Engineer: The target is a PadR family transcriptional regulator from Haloarculaceae, possibly just one domain: MGPSDDDDVPRINTELQILKFMSDYDIPLQPRQIFGGMIVKEDVTFSYGTLQNKLSDLVEAGDLDRVKIDRDGSVDVMDDNEGGRANYLITERGKERIEREYP

The starting nanobody, numbered sequentially along its chain, is: QVQLVESGGGLVQAGDSLTLSCAASGRTDSVKAYGWFRQHPGKEREFVASIKLPLNVRYYADSVKGRFTISRDDVKNMVYLQMNSLKPEDTAVYYCAATDRETSLKRAEEADYWGQGTQVTVSS

A model of the two together, with the target as the first chain:
Amino acid sequence: MGPSDDDDVPRINTELQILKFMSDYDIPLQPRQIFGGMIVKEDVTFSYGTLQNKLSDLVEAGDLDRVKIDRDGSVDVMDDNEGGRANYLITERGKERIEREYP
Amino acid sequence: QVQLVESGGGLVQAGDSLTLSCAASGRTDSVKAYGWFRQHPGKEREFVASIKLPLNVRYYADSVKGRFTISRDDVKNMVYLQMNSLKPEDTAVYYCAATDRETSLKRAEEADYWGQGTQVTVSS
Repeated sequence: MGPSDDDDVPRINTELQILKFMSDYDIPLQPRQIFGGMIVKEDVTFSYGTLQNKLSDLVEAGDLDRVKIDRDGSVDVMDDNEGGRANYLITERGKERIEREYP
Repeated sequence: QVQLVESGGGLVQAGDSLTLSCAASGRTDSVKAYGWFRQHPGKEREFVASIKLPLNVRYYADSVKGRFTISRDDVKNMVYLQMNSLKPEDTAVYYCAATDRETSLKRAEEADYWGQGTQVTVSS
């Protein structure tokens, strides 16, 4: 019987782990590209559905923008009511959060 | 250093379109973002639009979203502001700005370089 408080070393929360990945690569990425990239680079313990929920939370917090890539390669921030496939891009606020909170 | 020269201002009627141009020269390789700001008489410069390099991420003030489009020609070092559906409230001196800093250039304080300005007047 080991100490229960020491059995699970605290992990960086999923939201911050995702935001750190986005900060490191700093390009527009689709959810499947984020998920696939994190699986390759890190030991992911969350589902694709959890990723999508956290991306939504990060957008609402202002840490990520939902963006679209136009035909000429330009990147525009999407409106909240705009449907369709989105890319995600870290904001200046999100980079500042990583500087403050990421161990 | 970076030099910015605006052109294309003028007098137009409400509902008209107008394109502003900004020619960038000098050490433009260091520029991280270009932008357009405007100054109404007696007021501070306010953000209109910006474009952040290298991915050309575009930002707009709420008051111009859907009517104005910022764009850039990398080869010519030109920055454009297409202004459609102009309103009398758009009357201002428009300034091209640029920054060497890693910002989106959405605040005048972030600008390192400014053009001389070009007047846009929209009559009713």

How does it sit?

Analyst: The structures and binding changes here are all computed, not measured. In the binder's CDR2, Leu55 rests on target Ile27 and Pro28, Val57 on target Val75 and Leu89, and Tyr59 on target Val77. Binder Asn56 and Arg58 form backbone hydrogen bonds with Val75 in a target strand, and Arg58 salt-bridges target Asp70 and Asp76. In CDR3, Ser104 hydrogen-bonds to Glu92 in a target helix.

Engineer: The first round puts phenylalanine in place of Leu55, aspartate in place of Glu102, lysine in place of Thr103 and aspartate in place of Glu110. The three old CDR3 residues only graze or neighbor target Glu92. Is binding tightened or loosened?

Analyst: Tightened, the prediction says, so this becomes the reference, our best so far. Phe55 keeps leucine's contacts, Asp102 salt-bridges target Lys95 though close to target Asp26, and Lys103 packs against target Glu92. Better charge pairing may help, but no mutation is isolated.

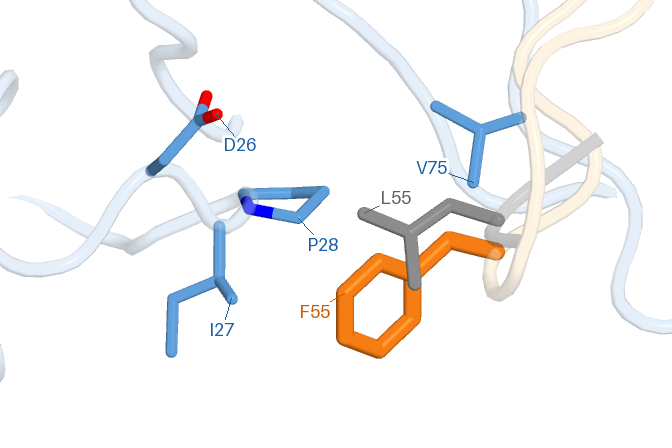
Phenylalanine in place of Leu55 near target Ile27 and Pro28, with the old side chain gray, the new orange and target residues blue. Dashes in these pictures mark polar contacts in a single prediction; the description keeps to bonds found in a majority of the models.

Engineer: Would glutamine in place of Arg58, leucine in place of Tyr59, methionine in place of Leu105 and glutamate in place of Asp110 disrupt binding? The first two hold the target strand; the others sit near target Glu92.

Analyst: Yes, severely, as modelled. No reliable pose emerges, perhaps because arginine's salt bridges go.

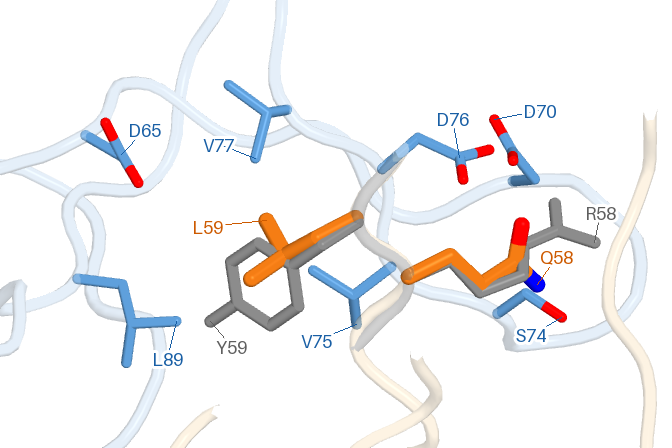
Gln58 and Leu59 overlaid on the earlier pose, near target Asp76 and Val77.

Engineer: Take leucine in place of Phe55, which covers target Ile27 and Pro28, and arginine in place of Ser104, bonded to target Glu92. Which way does that push binding?

Analyst: Upward, by prediction, and both carry forward. Leu55 keeps only target Pro28, but Arg104 salt-bridges target Asp65 and Glu92 and packs against target Thr91. Binder Tyr59 gains a hydrogen bond to target Asp65 and Lys103 a bridge to target Glu96, while Arg58 loses target Asp70. Positive charge probably suits this acidic patch.

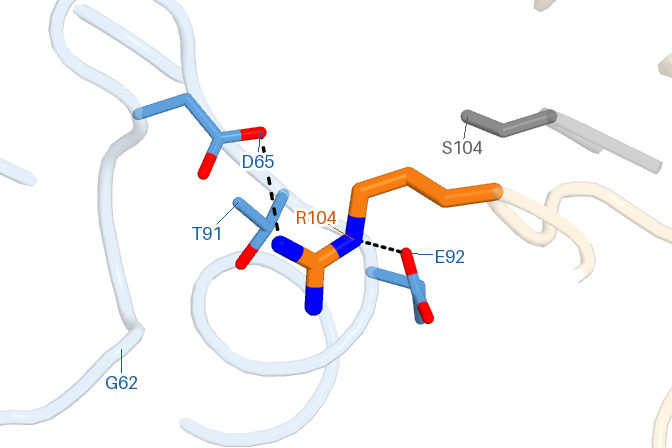
Arginine in place of Ser104, with target Asp65, Thr91 and Glu92.

Engineer: Next come phenylalanine in place of Val57, lysine in place of Arg58, proline in place of Asp102 and serine in place of Arg104. The old residues engage target Val75, Asp76, Lys95 and the acidic patch, respectively. Tighter or looser?

Analyst: Looser, in a different predicted pose. Phe57 spreads onto target Ile27, Pro28 and Ile69, Lys58 bonds to target backbone around Gly73, and Ser104 turns to target Asp26. These apparently cannot replace the lost salt bridges.

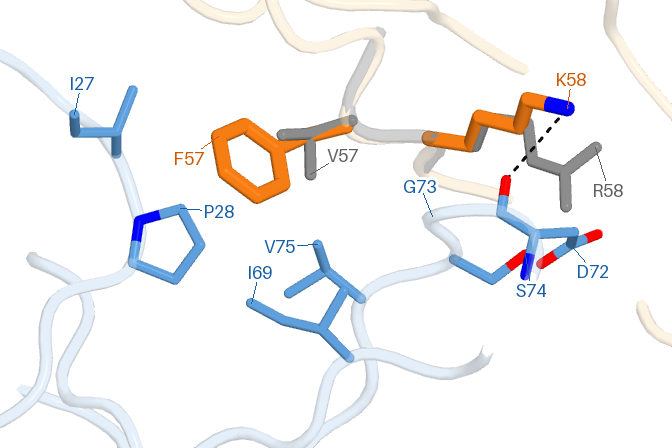
Lys58 and Phe57 near target Ile69, Gly73 and Val75, with the old binder overlaid on the new pose.

Engineer: Would aspartate in place of Asn56, now just brushing target Val75, and glycine in place of Arg58, which bridges target Asp76, disrupt binding?

Analyst: Yes, the predicted loss is large, with no dependable pose. Both make the loop more negative, which plausibly suits this acidic target poorly.

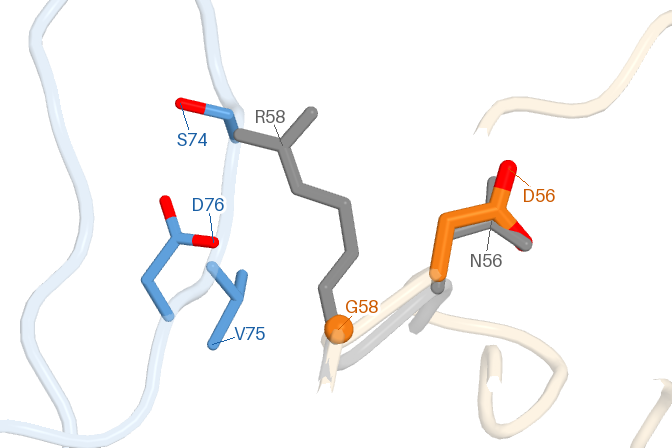
Gly58 and Asp56 overlaid on the earlier pose, beside target Ser74, Val75 and Asp76.

Engineer: Consider isoleucine in place of Thr99, glycine in place of Lys103, serine in place of Arg104 and arginine in place of Lys106. Only Lys103 and Arg104 have steady contacts, with the target's acids. Where does binding go?

Analyst: Sharply downward, in the model, and the pose shifts. Ser104 hydrogen-bonds to target Glu92, Gly103 and Arg106 merely graze it, and Ile99 stays uninvolved. Losing the bridges from positions 103 and 104 likely outweighs the strand contacts CDR2 regains.

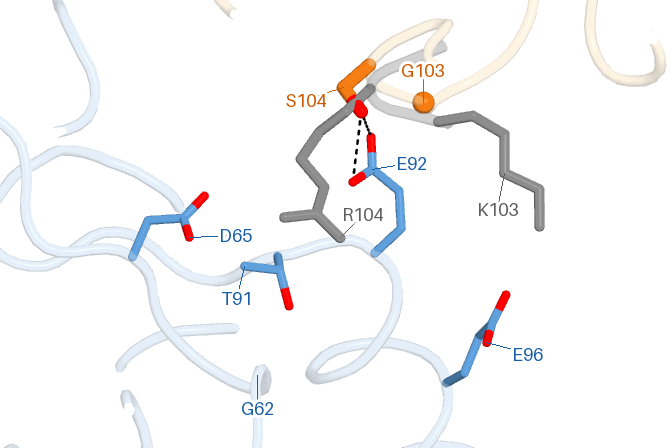
Ser104 and Gly103, with target Asp65, Glu92 and Glu96.

Engineer: Tyr59 packs against target Val77 and hydrogen-bonds to target Asp65. With only leucine in place of Tyr59, is binding tightened or loosened?

Analyst: Much loosened, by the look of the prediction. Leucine reaches target Val77 but not Asp65, and binder Lys103 and Arg104 lose some helix contacts. Tyrosine's ring and hydroxyl may steady both loops.

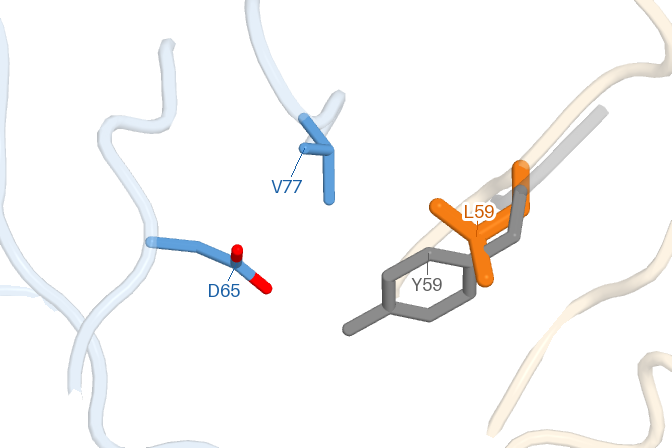
Leucine in place of Tyr59, beside target Asp65 and Val77.

Engineer: Would glutamate in place of Asp102, the partner of target Lys95, disrupt binding?

Analyst: Yes, heavily, as computed, leaving no trustworthy pose. The charge is unchanged, so the extra length may be what fits badly.

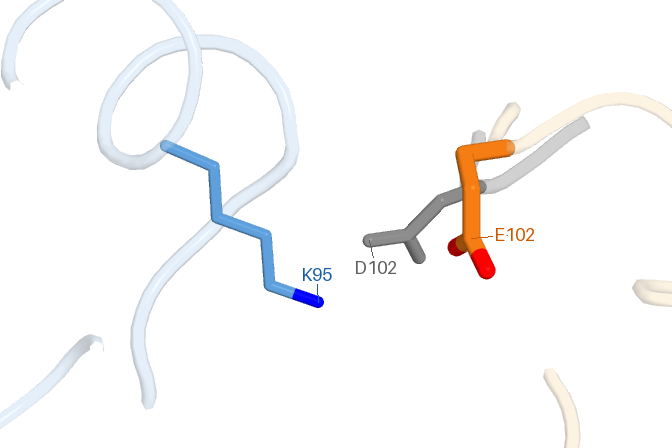
Glutamate in place of Asp102, near target Lys95.

Engineer: In which direction do threonine in place of Arg58 and tyrosine in place of Lys103 push binding? The originals bridge target Asp76 and Glu96.

Analyst: Far downward, the model predicts, without a settled pose. Both lose their charge, and their shares cannot be separated.

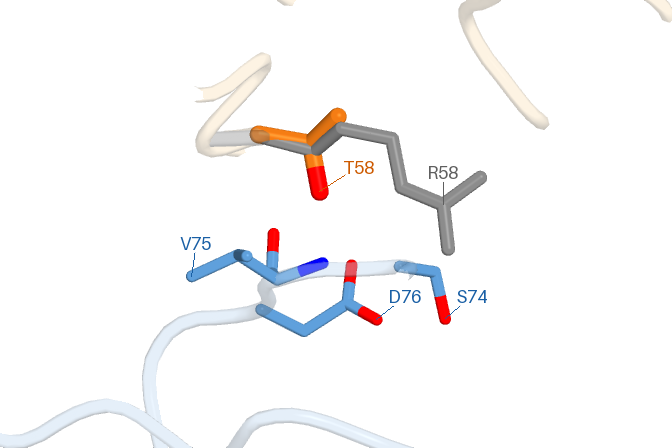
Thr58 overlaid on the earlier pose, near target Val75 and Asp76.

Engineer: Now tryptophan in place of Asp102, paired with target Lys95, and lysine in place of Arg104, paired with target Asp65 and Glu92. Tighter or looser?

Analyst: Predicted to be far looser, with no credible pose. Tryptophan cannot form a salt bridge, and lysine may not span both acids.

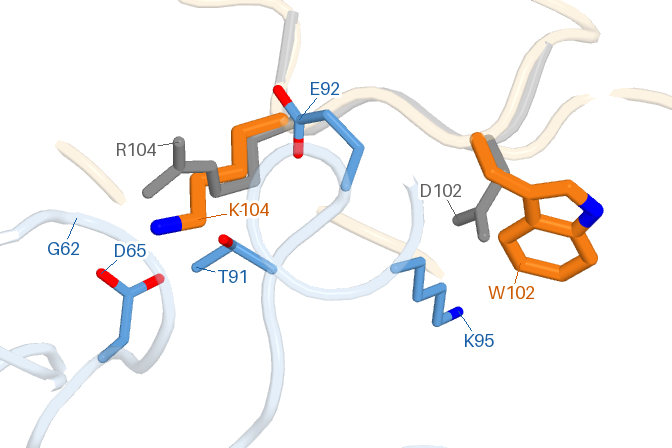
Lys104 and Trp102 overlaid on the earlier pose, near target Asp65, Glu92 and Lys95.

Engineer: Would leucine in place of Val57 and tyrosine in place of Arg58 disrupt binding? Both originals contact target Val75, and arginine also holds target Asp76.

Analyst: Yes, greatly, and the modelled pose changes. Leu57 adds target Ile27 and Pro28, while Tyr58 lies against target Asp72 and Gly73. Backbone pairing with the target survives, but extra packing seemingly cannot replace the salt bridge.

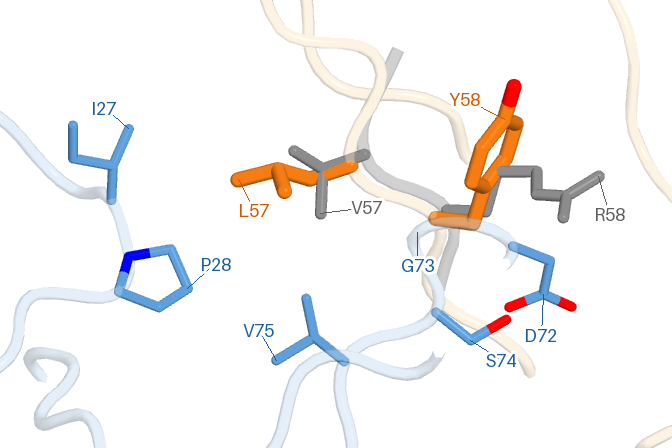
Tyr58 and Leu57 near target Pro28, Gly73 and Val75, with the old binder overlaid on the new pose.

Engineer: Where does lysine in place of Arg104, alone, push binding? Arginine spans target Asp65 and Glu92.

Analyst: Steeply downward, by prediction, and the pose becomes uncertain. Charge alone is evidently insufficient; arginine's broad guanidinium group probably serves both acids better.

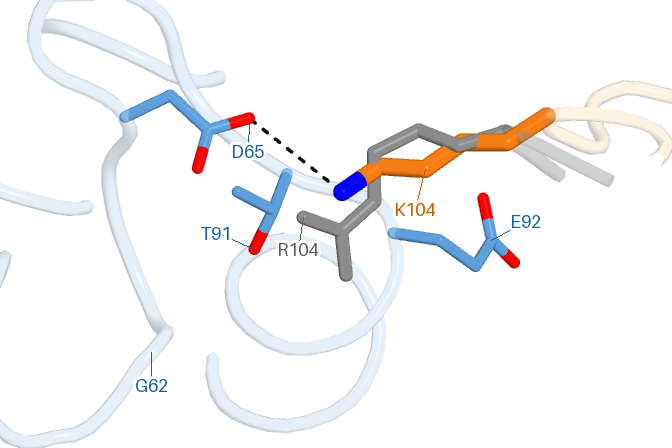
Lysine in place of Arg104, near target Asp65 and Glu92.

Engineer: Lys103 packs against target Glu92 and bridges target Glu96. With leucine in place of Lys103, is binding tightened or loosened?

Analyst: Seemingly neither, in the model, so the reference stays. Leucine keeps the packing without the bridge, suggesting that this charge contributes little.

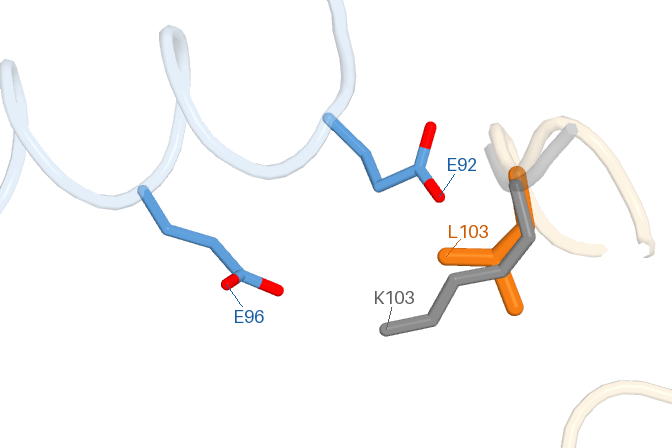
Leucine in place of Lys103, with target Glu92 and Glu96.

Engineer: Would asparagine in place of Val57, isoleucine in place of Arg58, leucine in place of Tyr59 and isoleucine in place of Arg104 disrupt binding? The first three line the target strand; the last holds the acidic patch.

Analyst: Yes, predicted binding falls steeply and no clear pose remains. Leu59 is already costly alone, and removing both arginines probably compounds that.

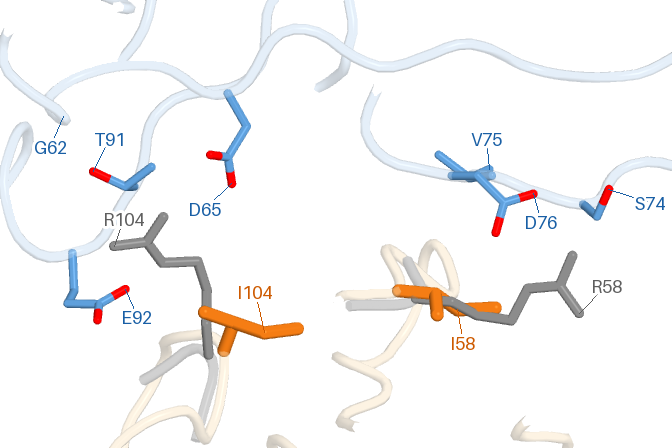
Ile58 and Ile104 overlaid on the earlier pose, near target Asp65, Asp76 and Glu92.

Engineer: Which way do alanine in place of Arg58 and asparagine in place of Asp102 push binding? The originals pair with target Asp76 and Lys95.

Analyst: Far downward, as computed, with no convincing pose. Asparagine keeps aspartate's size without its charge, but losing arginine could equally be responsible.

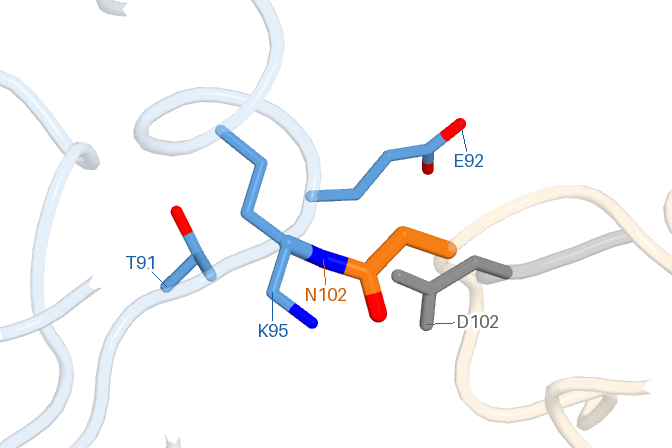
Asparagine in place of Asp102, near target Glu92 and Lys95.

Engineer: Leu55 touches target Pro28. With phenylalanine in place of Leu55, is binding tighter or looser?

Analyst: Tighter, the model indicates, making this the new reference. The ring covers target Ile27 as well, likely burying more nonpolar surface. This also points to Arg104 as the source of the third round's gain.

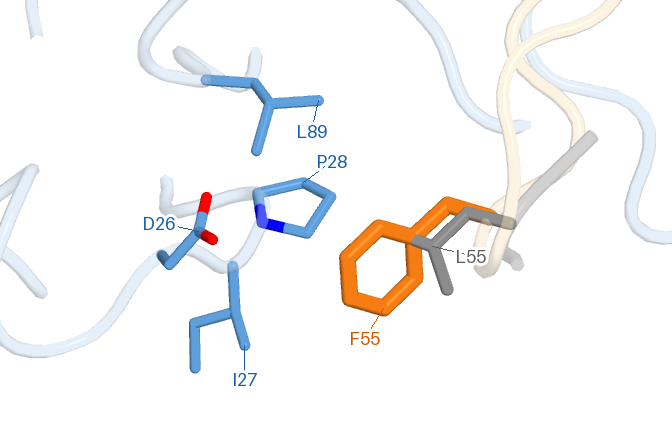
Phenylalanine in place of Leu55, against target Ile27 and Pro28.

Engineer: Would lysine in place of Arg58, which holds target Val75 and Asp76, disrupt binding?

Analyst: Yes, strongly, by prediction. Lysine keeps the backbone bond but hydrogen-bonds to target Ser74 instead of bridging target Asp76. Arginine's reach and shape appear to matter.

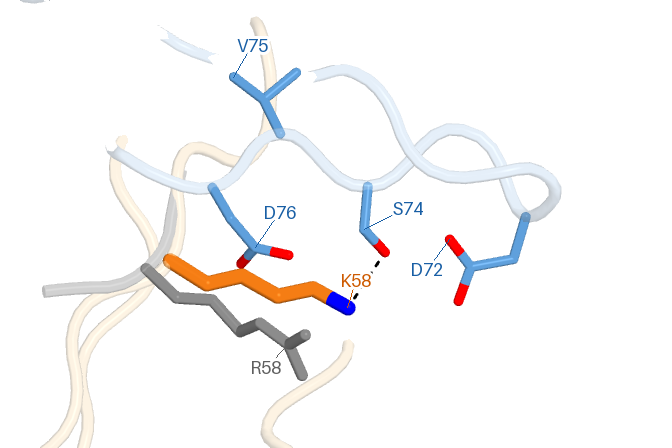
Lysine in place of Arg58, near target Ser74, Val75 and Asp76.

Engineer: Take alanine in place of Phe55, threonine in place of Val57, and phenylalanine in place of both Tyr59 and Asp102. The originals meet target Ile27 and Pro28, Val75, Asp65 and Val77, and Lys95, respectively. Where does binding go?

Analyst: Far downward, as modelled, with no reliable pose. Nonpolar bulk, a hydroxyl and a charge disappear together, so the cause is unresolved.

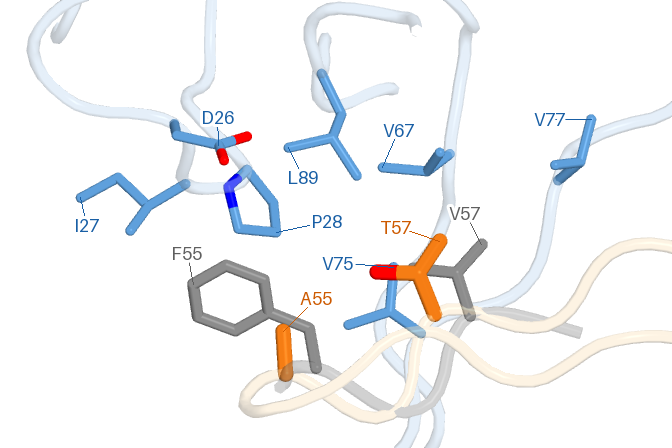
Thr57 and Ala55, near target Ile27, Pro28 and Val75.

Engineer: Which design is best overall?

Analyst: The one carrying Phe55, Asp102, Lys103, Arg104 and Asp110, predicted to bind far better than the start, with a confidently modelled interface: QVQLVESGGGLVQAGDSLTLSCAASGRTDSVKAYGWFRQHPGKEREFVASIKLPFNVRYYADSVKGRFTISRDDVKNMVYLQMNSLKPEDTAVYYCAATDRDKRLKRAEDADYWGQGTQVTVSS

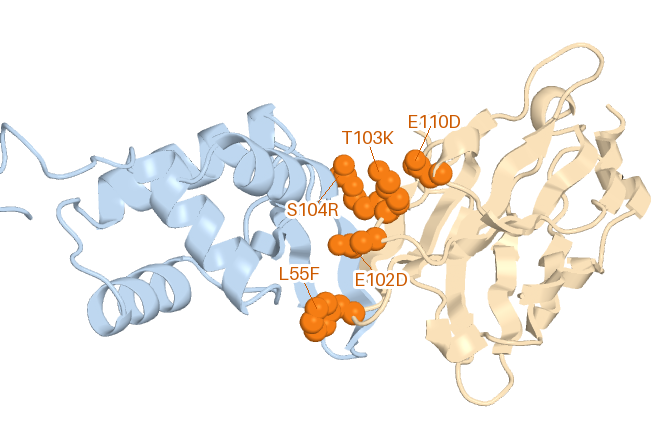
The final complex, target pale blue and binder pale orange, with side chains that differ from the start as orange spheres.

Engineer: What does this target want from a binder?

Analyst: In CDR2, the predictions favor phenylalanine at 55 over target Ile27 and Pro28, arginine at 58 pairing with target Val75 and Asp76, and tyrosine at 59 reaching target Asp65 and Val77. Val57 packs against target Val75, though it is never changed alone. In CDR3, they favor a short acid at 102 for target Lys95 and arginine at 104 for target Asp65 and Glu92. Position 103 accepts lysine or leucine, and Asp110 remains near the like charge of target Glu92, its value unresolved. They disfavor leucine at 59 and even conservative swaps at the key salt bridges: lysine for either arginine, or glutamate at 102.